# Reading a minibinder interface, edit by edit

Our target is a phage integrase SAM-like domain-containing protein from Paenibacillus: MSMIKEFEDWLIGNDNKILGRKLSKSSAYKYSRAINTISQDMIKEGLFEKSFYTNTSLQEIEKDILFIKNNKFFISKNQTGHNMYSVALDHFISFLQERD

We start from this 92-residue minibinder: NDDDDDEALSEILYALIEIIRPQLQKLFNKHNNEATRSLARMYKQLNFEIADLIFGDDDDDDEDDDERRRDLAFLKDQLIILLREIRAASSQ

A model of the two together, with the target as the first chain:
């Protein structure tokens, strides 16, 4: 099973703990795809060589996500997307932490 | 009309998120402790649940628009509480 499908399935199992409801399947699909979008944007800009889905080092991924969050291109895209991309990245860190 | 109310609530939520972010960052820079980390976790969780309500409902044909509006209003209230807690902590 590919990591994108593993992450999507993990997200479907999450809860909106404040509301007391499960995370929607639509959000799970959108967040898993957002990781690819961010990865491709960074590869296109010459900042990354490979997708987050091909990298298995949590420490390296956490460092890369911190770099992305301070990148002006990402900040602008994330604001236009109403935080969808930062939310996806935060979920992805949680997913990787639970795999370990 | 109900659609206009939903857009107004969404705009208020994102305005509150943007107001809270720099104040939380400033508090965290001054007081890197468990209380500040707890506020940051709540902020992150509120962002998750707000994003899910706004982006996550396309697939559900039985979505209750009144329930969604009540949920958005509830999360707005939680953001207001969080902002008050951050401001109180900043005053110490």
């Amino acid at each position: 099973m590919s990591m994108i499908k593993e992450f999507e399935d993990w997200l479907i199992g999450n809860d909106n703990k404040i509301l007391g409801r499960k995370l929607s399947k639509s959000s799970a699909y959108k967040y898993s795809r957002a990781i690819n979008t961010i990865s491709q944007d960074m590869i296109k800009e010459g900042l990354f060589e490979k997708s987050f889905y091909t990298n298995t080092s949590l420490q390296e991924i956490e460092k890369d996500i911190l770099f992305i969050k301070n990148n002006k291109f990402f900040i602008s895209k994330n604001q236009t997307g109403h935080n969808m991309y930062s939310v996806a990245l935060d979920h992805f860190i949680s997913f990787l932490q639970e795999r370990d | 009309n109900d659609d206009d109310d939903d857009e107004a609530l969404s705009e208020i939520l994102y305005a509150l998120i943007e107001i809270i972010r720099p104040q939380l960052q400033k508090l965290f820079n001054k007081h890197n402790n468990e209380a500040t980390r707890s506020l940051a976790r709540m902020y992150k969780q509120l962002n998750f649940e707000i994003a899910d309500l706004i982006f996550g409902d396309d697939d559900d044909d039985d979505e209750d628009d009144d329930e969604r509006r009540r949920d958005l209003a509830f999360l707005k209230d939680q953001l207001i509480i969080l902002l008050r807690e951050i401001r109180a902590a900043s005053s110490q």

The site combines the target's loop from N16 to S24, a helix carrying S27 and K30, and the H82–N83 loop leading into a helix with M84, V87 and H91. The binder lays its second helix across this surface, flanked by its first and third.

All structures and binding outcomes here are predictions from a modeled interface, not measurements. We compare each mutant with the reference, the best design so far.

## 1. Y14F

Y14F is predicted to weaken binding. In the binder's first helix, Y14 rests against target H82 and hydrogen-bonds to its backbone. Phenylalanine lacks the hydroxyl for that bond, which may matter, but the mutant has no reliable pose to inspect.

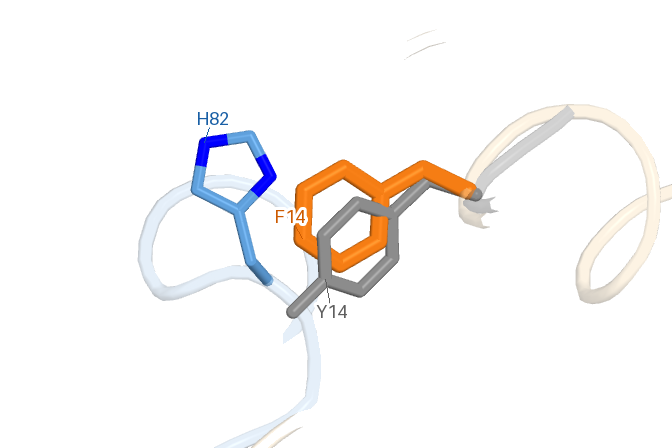
Y14F overlaid on the reference pose near target H82, with the old side chain gray, the new one orange and target residues blue. In every panel, a dashed line is a polar contact in that particular model; the text counts only contacts that most of the models share.

## 2. E49L

With E49L, computed binding goes down. From the second helix, E49 hydrogen-bonds to the backbone of target K17, I18 and L19. The mutant's placement is uncertain, but leucine cannot accept those bonds, a likely cause.

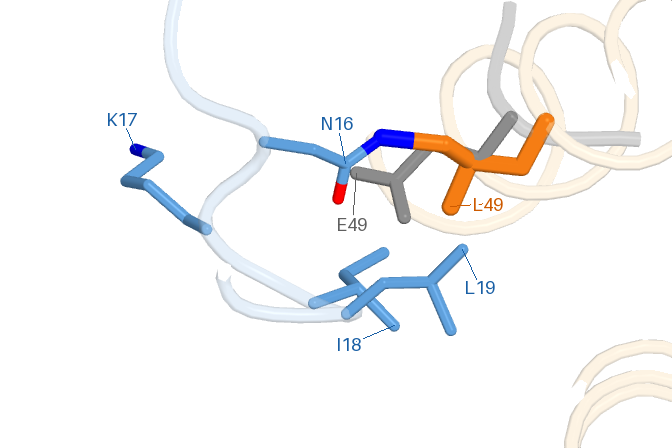
E49L with target N16, K17, I18 and L19.

## 3. Y14I

Y14I underperforms in silico. Isoleucine offers target H82 neither tyrosine's flat ring nor its hydroxyl. No dependable pose emerges, so we cannot separate those losses.

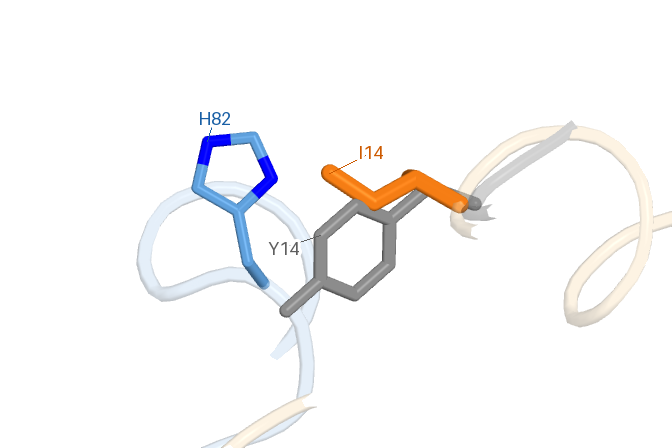
Y14I overlaid on the reference pose near target H82.

## 4. A51P

A51P is expected to hurt. A51 sits within the second helix, touching target V87, and the mutant cannot be placed with confidence. Proline lacks a backbone NH and probably distorts this central helix.

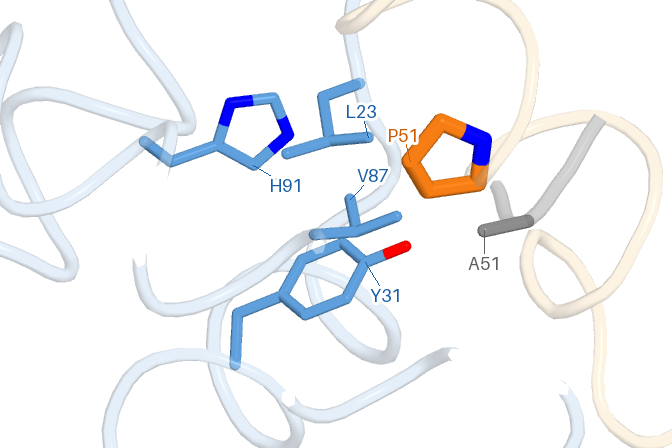
A51P with target L23, Y31, V87 and H91.

## 5. E49F

The E49F mutant is predicted to bind more weakly, and its pose is unresolved. Like leucine, phenylalanine is nonpolar. Together they suggest that hydrophobic bulk cannot replace glutamate's hydrogen bonds to the target loop.

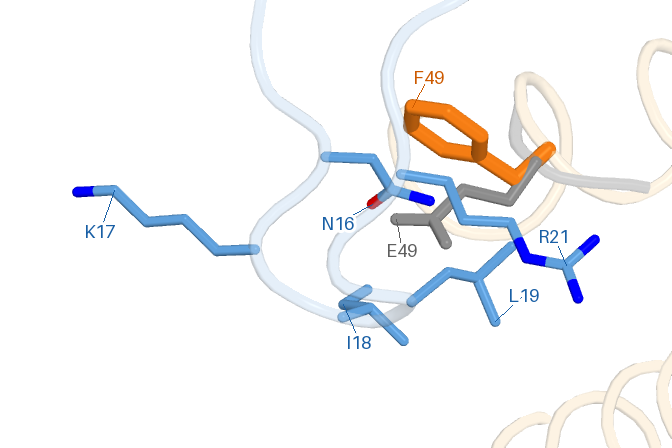
E49F with target N16, K17, I18, L19 and R21.

## 6. A51L

A51L is predicted to strengthen binding. Where alanine touched target V87, leucine reaches target M84, plausibly filling nonpolar space while preserving the helix.

Other contacts shift too. Binder E18 and Y43 gain hydrogen bonds to target H82 and N83, respectively, and binder K44 forms a salt bridge with target D90. Binder F48 leaves target D90, and binder D52 stops nestling against target N16. Y14 loses its hydrogen bond, so that bond is evidently dispensable here. This mutant becomes the reference.

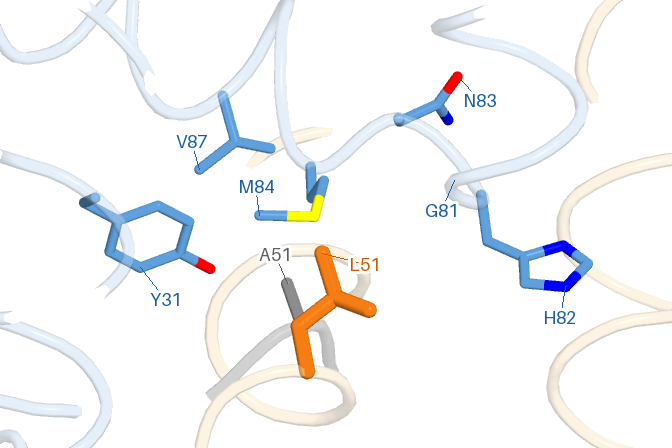
A51L with target Y31, G81, H82, N83, M84 and V87.

## 7. F55W

For F55W, computed binding goes up. At the end of the second helix, F55 lies against target K30 and M84, while its backbone hydrogen-bonds to target S26. Tryptophan gives up that bond, keeps both packing partners and adds target S27 and Y31. The broader ring seems to cover this patch better, and we carry it forward.

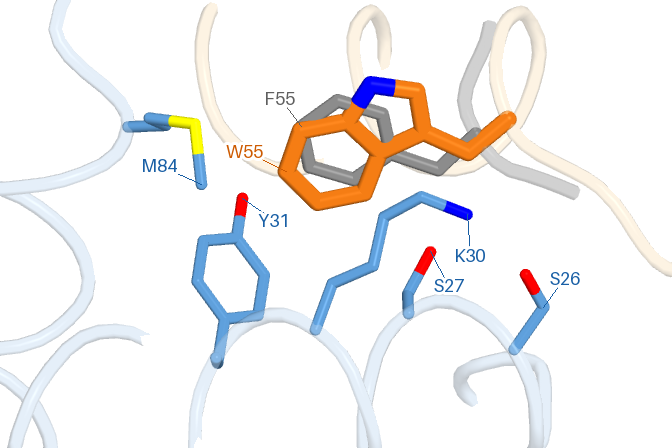
F55W with target S26, S27, K30, Y31 and M84.

## 8. N47Q

N47Q is expected to hurt. N47, in the second helix, hydrogen-bonds to target N83 and the backbone of target H82. Glutamine keeps the N83 bond and touches target V87, but misses that backbone. The hydrogen bonds from binder E18 and Y43 also disappear. The same amide on a longer arm apparently fits this polar network less well.

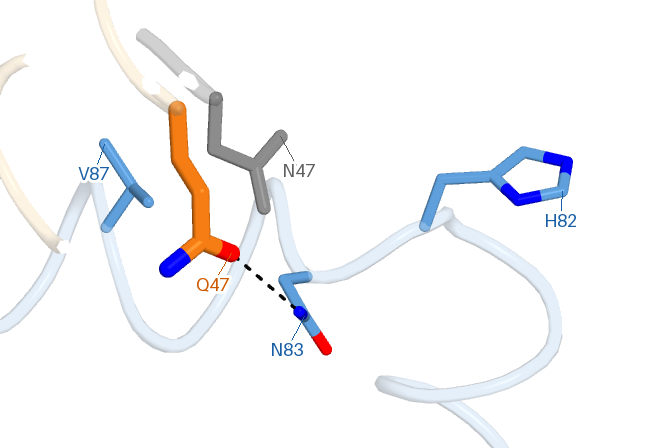
N47Q with target H82, N83 and V87.

## 9. Q45P

With Q45P, computed binding goes down sharply. Q45 leans on target I18 from the second helix. The mutant yields no trustworthy pose, and a helix disrupted by proline is again the likely explanation.

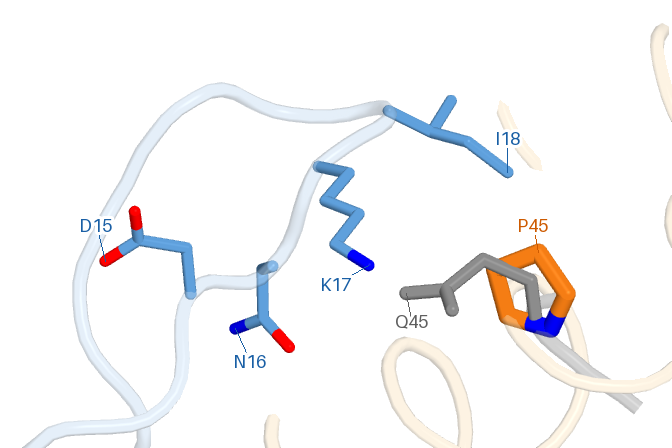
Q45P overlaid on the reference pose near target D15, N16, K17 and I18.

## 10. E67N

E67N leaves predicted binding about the same. In the third helix, E67 forms a salt bridge with target R21, whereas asparagine makes no lasting contact. Binder D71 also pairs with that arginine, perhaps making E67 redundant. We keep the reference.

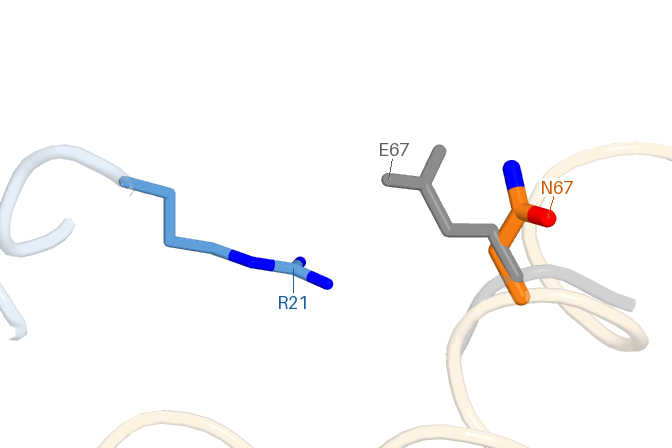
E67N with target R21.

## 11. D57S

The D57S mutant performs much like the reference in silico. D57, in the loop after the second helix, only grazes target K25 and S26. Serine has no stable partner, while binder D59 gains a hydrogen bond to target S26. Little seems to depend on this side chain, and we leave the edit behind.

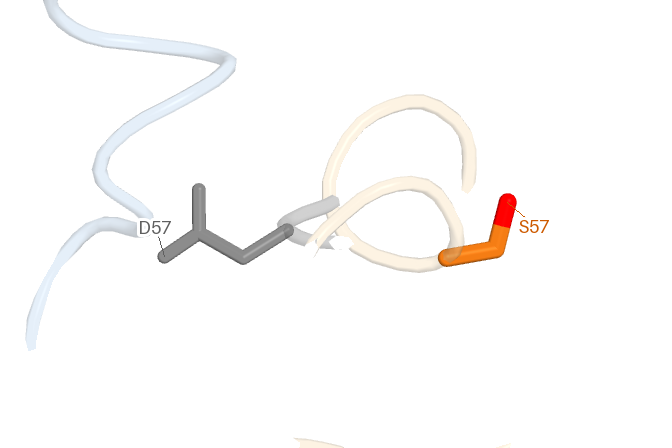
D57S, with the earlier binder overlaid on the mutant's pose.

## 12. Y14N

Y14N is predicted to weaken binding greatly. In this reference, Y14 simply packs against target H82. Small, polar asparagine probably cannot supply that surface, though the mutant's pose is too uncertain to tell. None of these replacements matches tyrosine, even aromatic phenylalanine.

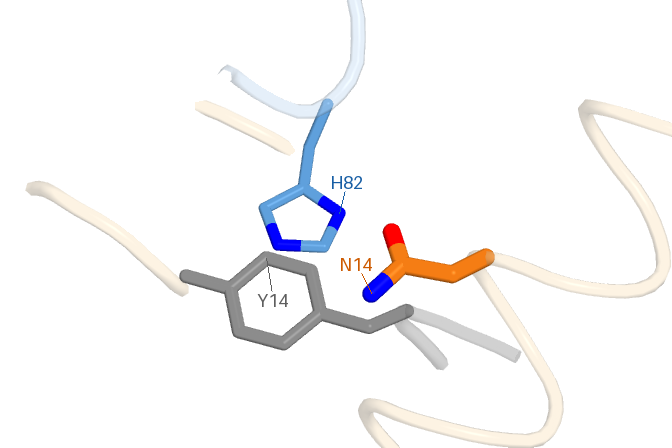
Y14N with target H82.

## 13. A35R

A35R outperforms the reference in silico. Neither alanine nor arginine at this second-helix position makes steady contact with the target. Elsewhere, binder N47 gains packing on target V87, and binder K44 settles against target D90 but approaches the like-charged target K69. These contacts do not clearly explain the gain. R35 joins the reference.

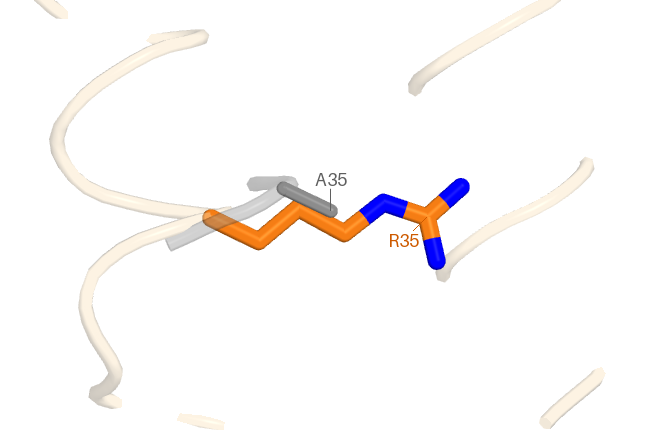
Close-up of A35R, with no target residue near enough to draw.

## 14. N47Q

On this updated reference, N47Q is predicted to bind far more weakly. Glutamine again retains the hydrogen bond to target N83 and loses the one to target H82's backbone. Packing on N83 goes too, as does binder Y43's bond to it. The repeated pattern suggests that side-chain length matters here.

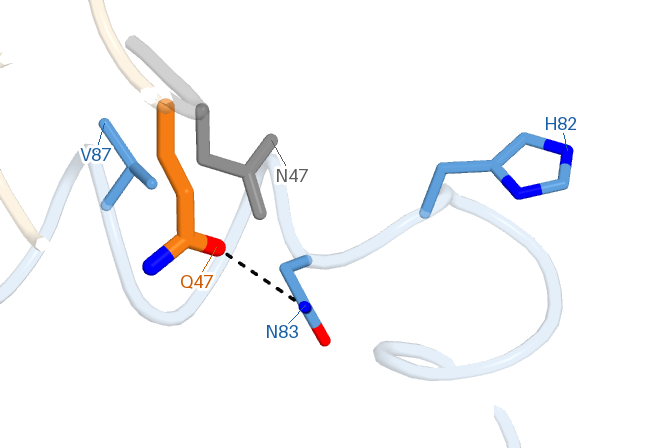
N47Q with target H82, N83 and V87.

## 15. E67V

Computed binding holds roughly steady with E67V. Glutamate's salt bridge and packing with target R21 give way to a faint touch from valine. As with asparagine, the charge appears expendable. The reference stays.

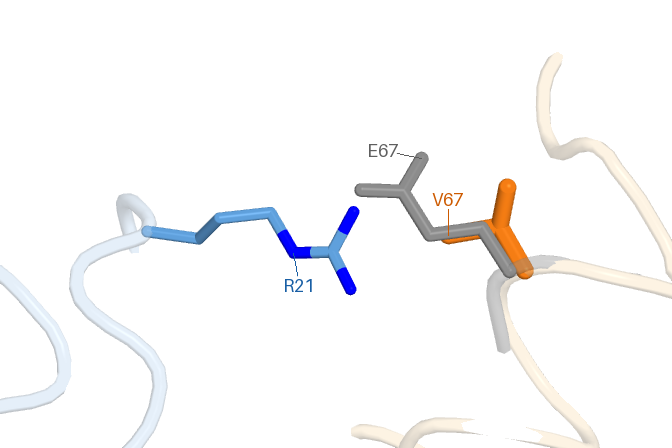
E67V with target R21.

## 16. Q45Y

Q45Y is expected to help. Tyrosine keeps glutamine's packing on target K17 and I18 and extends to target H91. Binder K44 also reaches H91, and binder L75 meets target I18. K44 moves away from target K69 but loses its salt bridge to target D90, and binder D52 loses a hydrogen bond to target N16. A ring spanning loop and helix plausibly outweighs those losses, and we keep it.

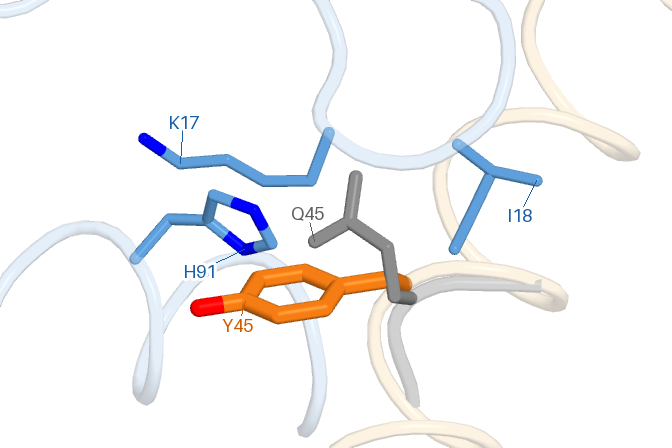
Q45Y with target K17, I18 and H91.

## What the predictions favor

The best design combines A35R, Q45Y, A51L and F55W. It has a confidently modeled interface and is predicted to bind far more tightly than the start.

Its sequence is: NDDDDDEALSEILYALIEIIRPQLQKLFNKHNNERTRSLARMYKYLNFEILDLIWGDDDDDDEDDDERRRDLAFLKDQLIILLREIRAASSQ

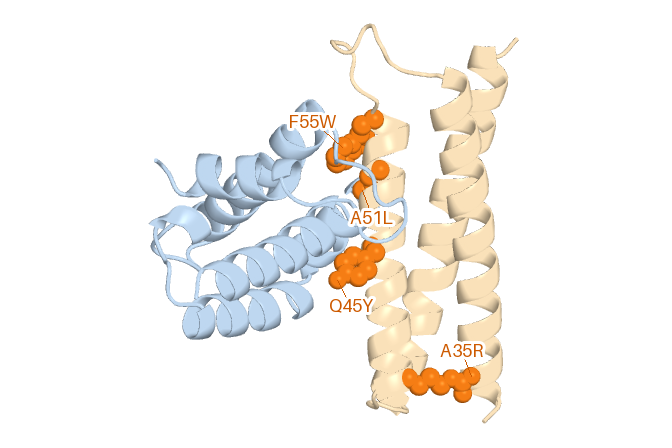
The final complex, with the target pale blue, the binder pale orange and side chains that differ from the start as orange spheres.

The predictions favor an intact second helix with large side chains on the target's packing surfaces: binder L51 against M84, W55 across S27, K30, Y31 and M84, and Y45 between I18 and H91. Binder F48 and D52 also make extensive contacts, though neither is tested.

Along the target's loops, the models prefer well-fitted polar groups: binder E49 for the K17–L19 backbone and the short N47 for H82 and N83. Binder Y14 is favored beside target H82. Binder positions 57 and 67 tolerate the edits tried, and R35 is favored for unclear reasons.

The predictions argue against proline in the second helix, nonpolar replacements for E49, a longer amide at 47, and giving up the tyrosine at 14.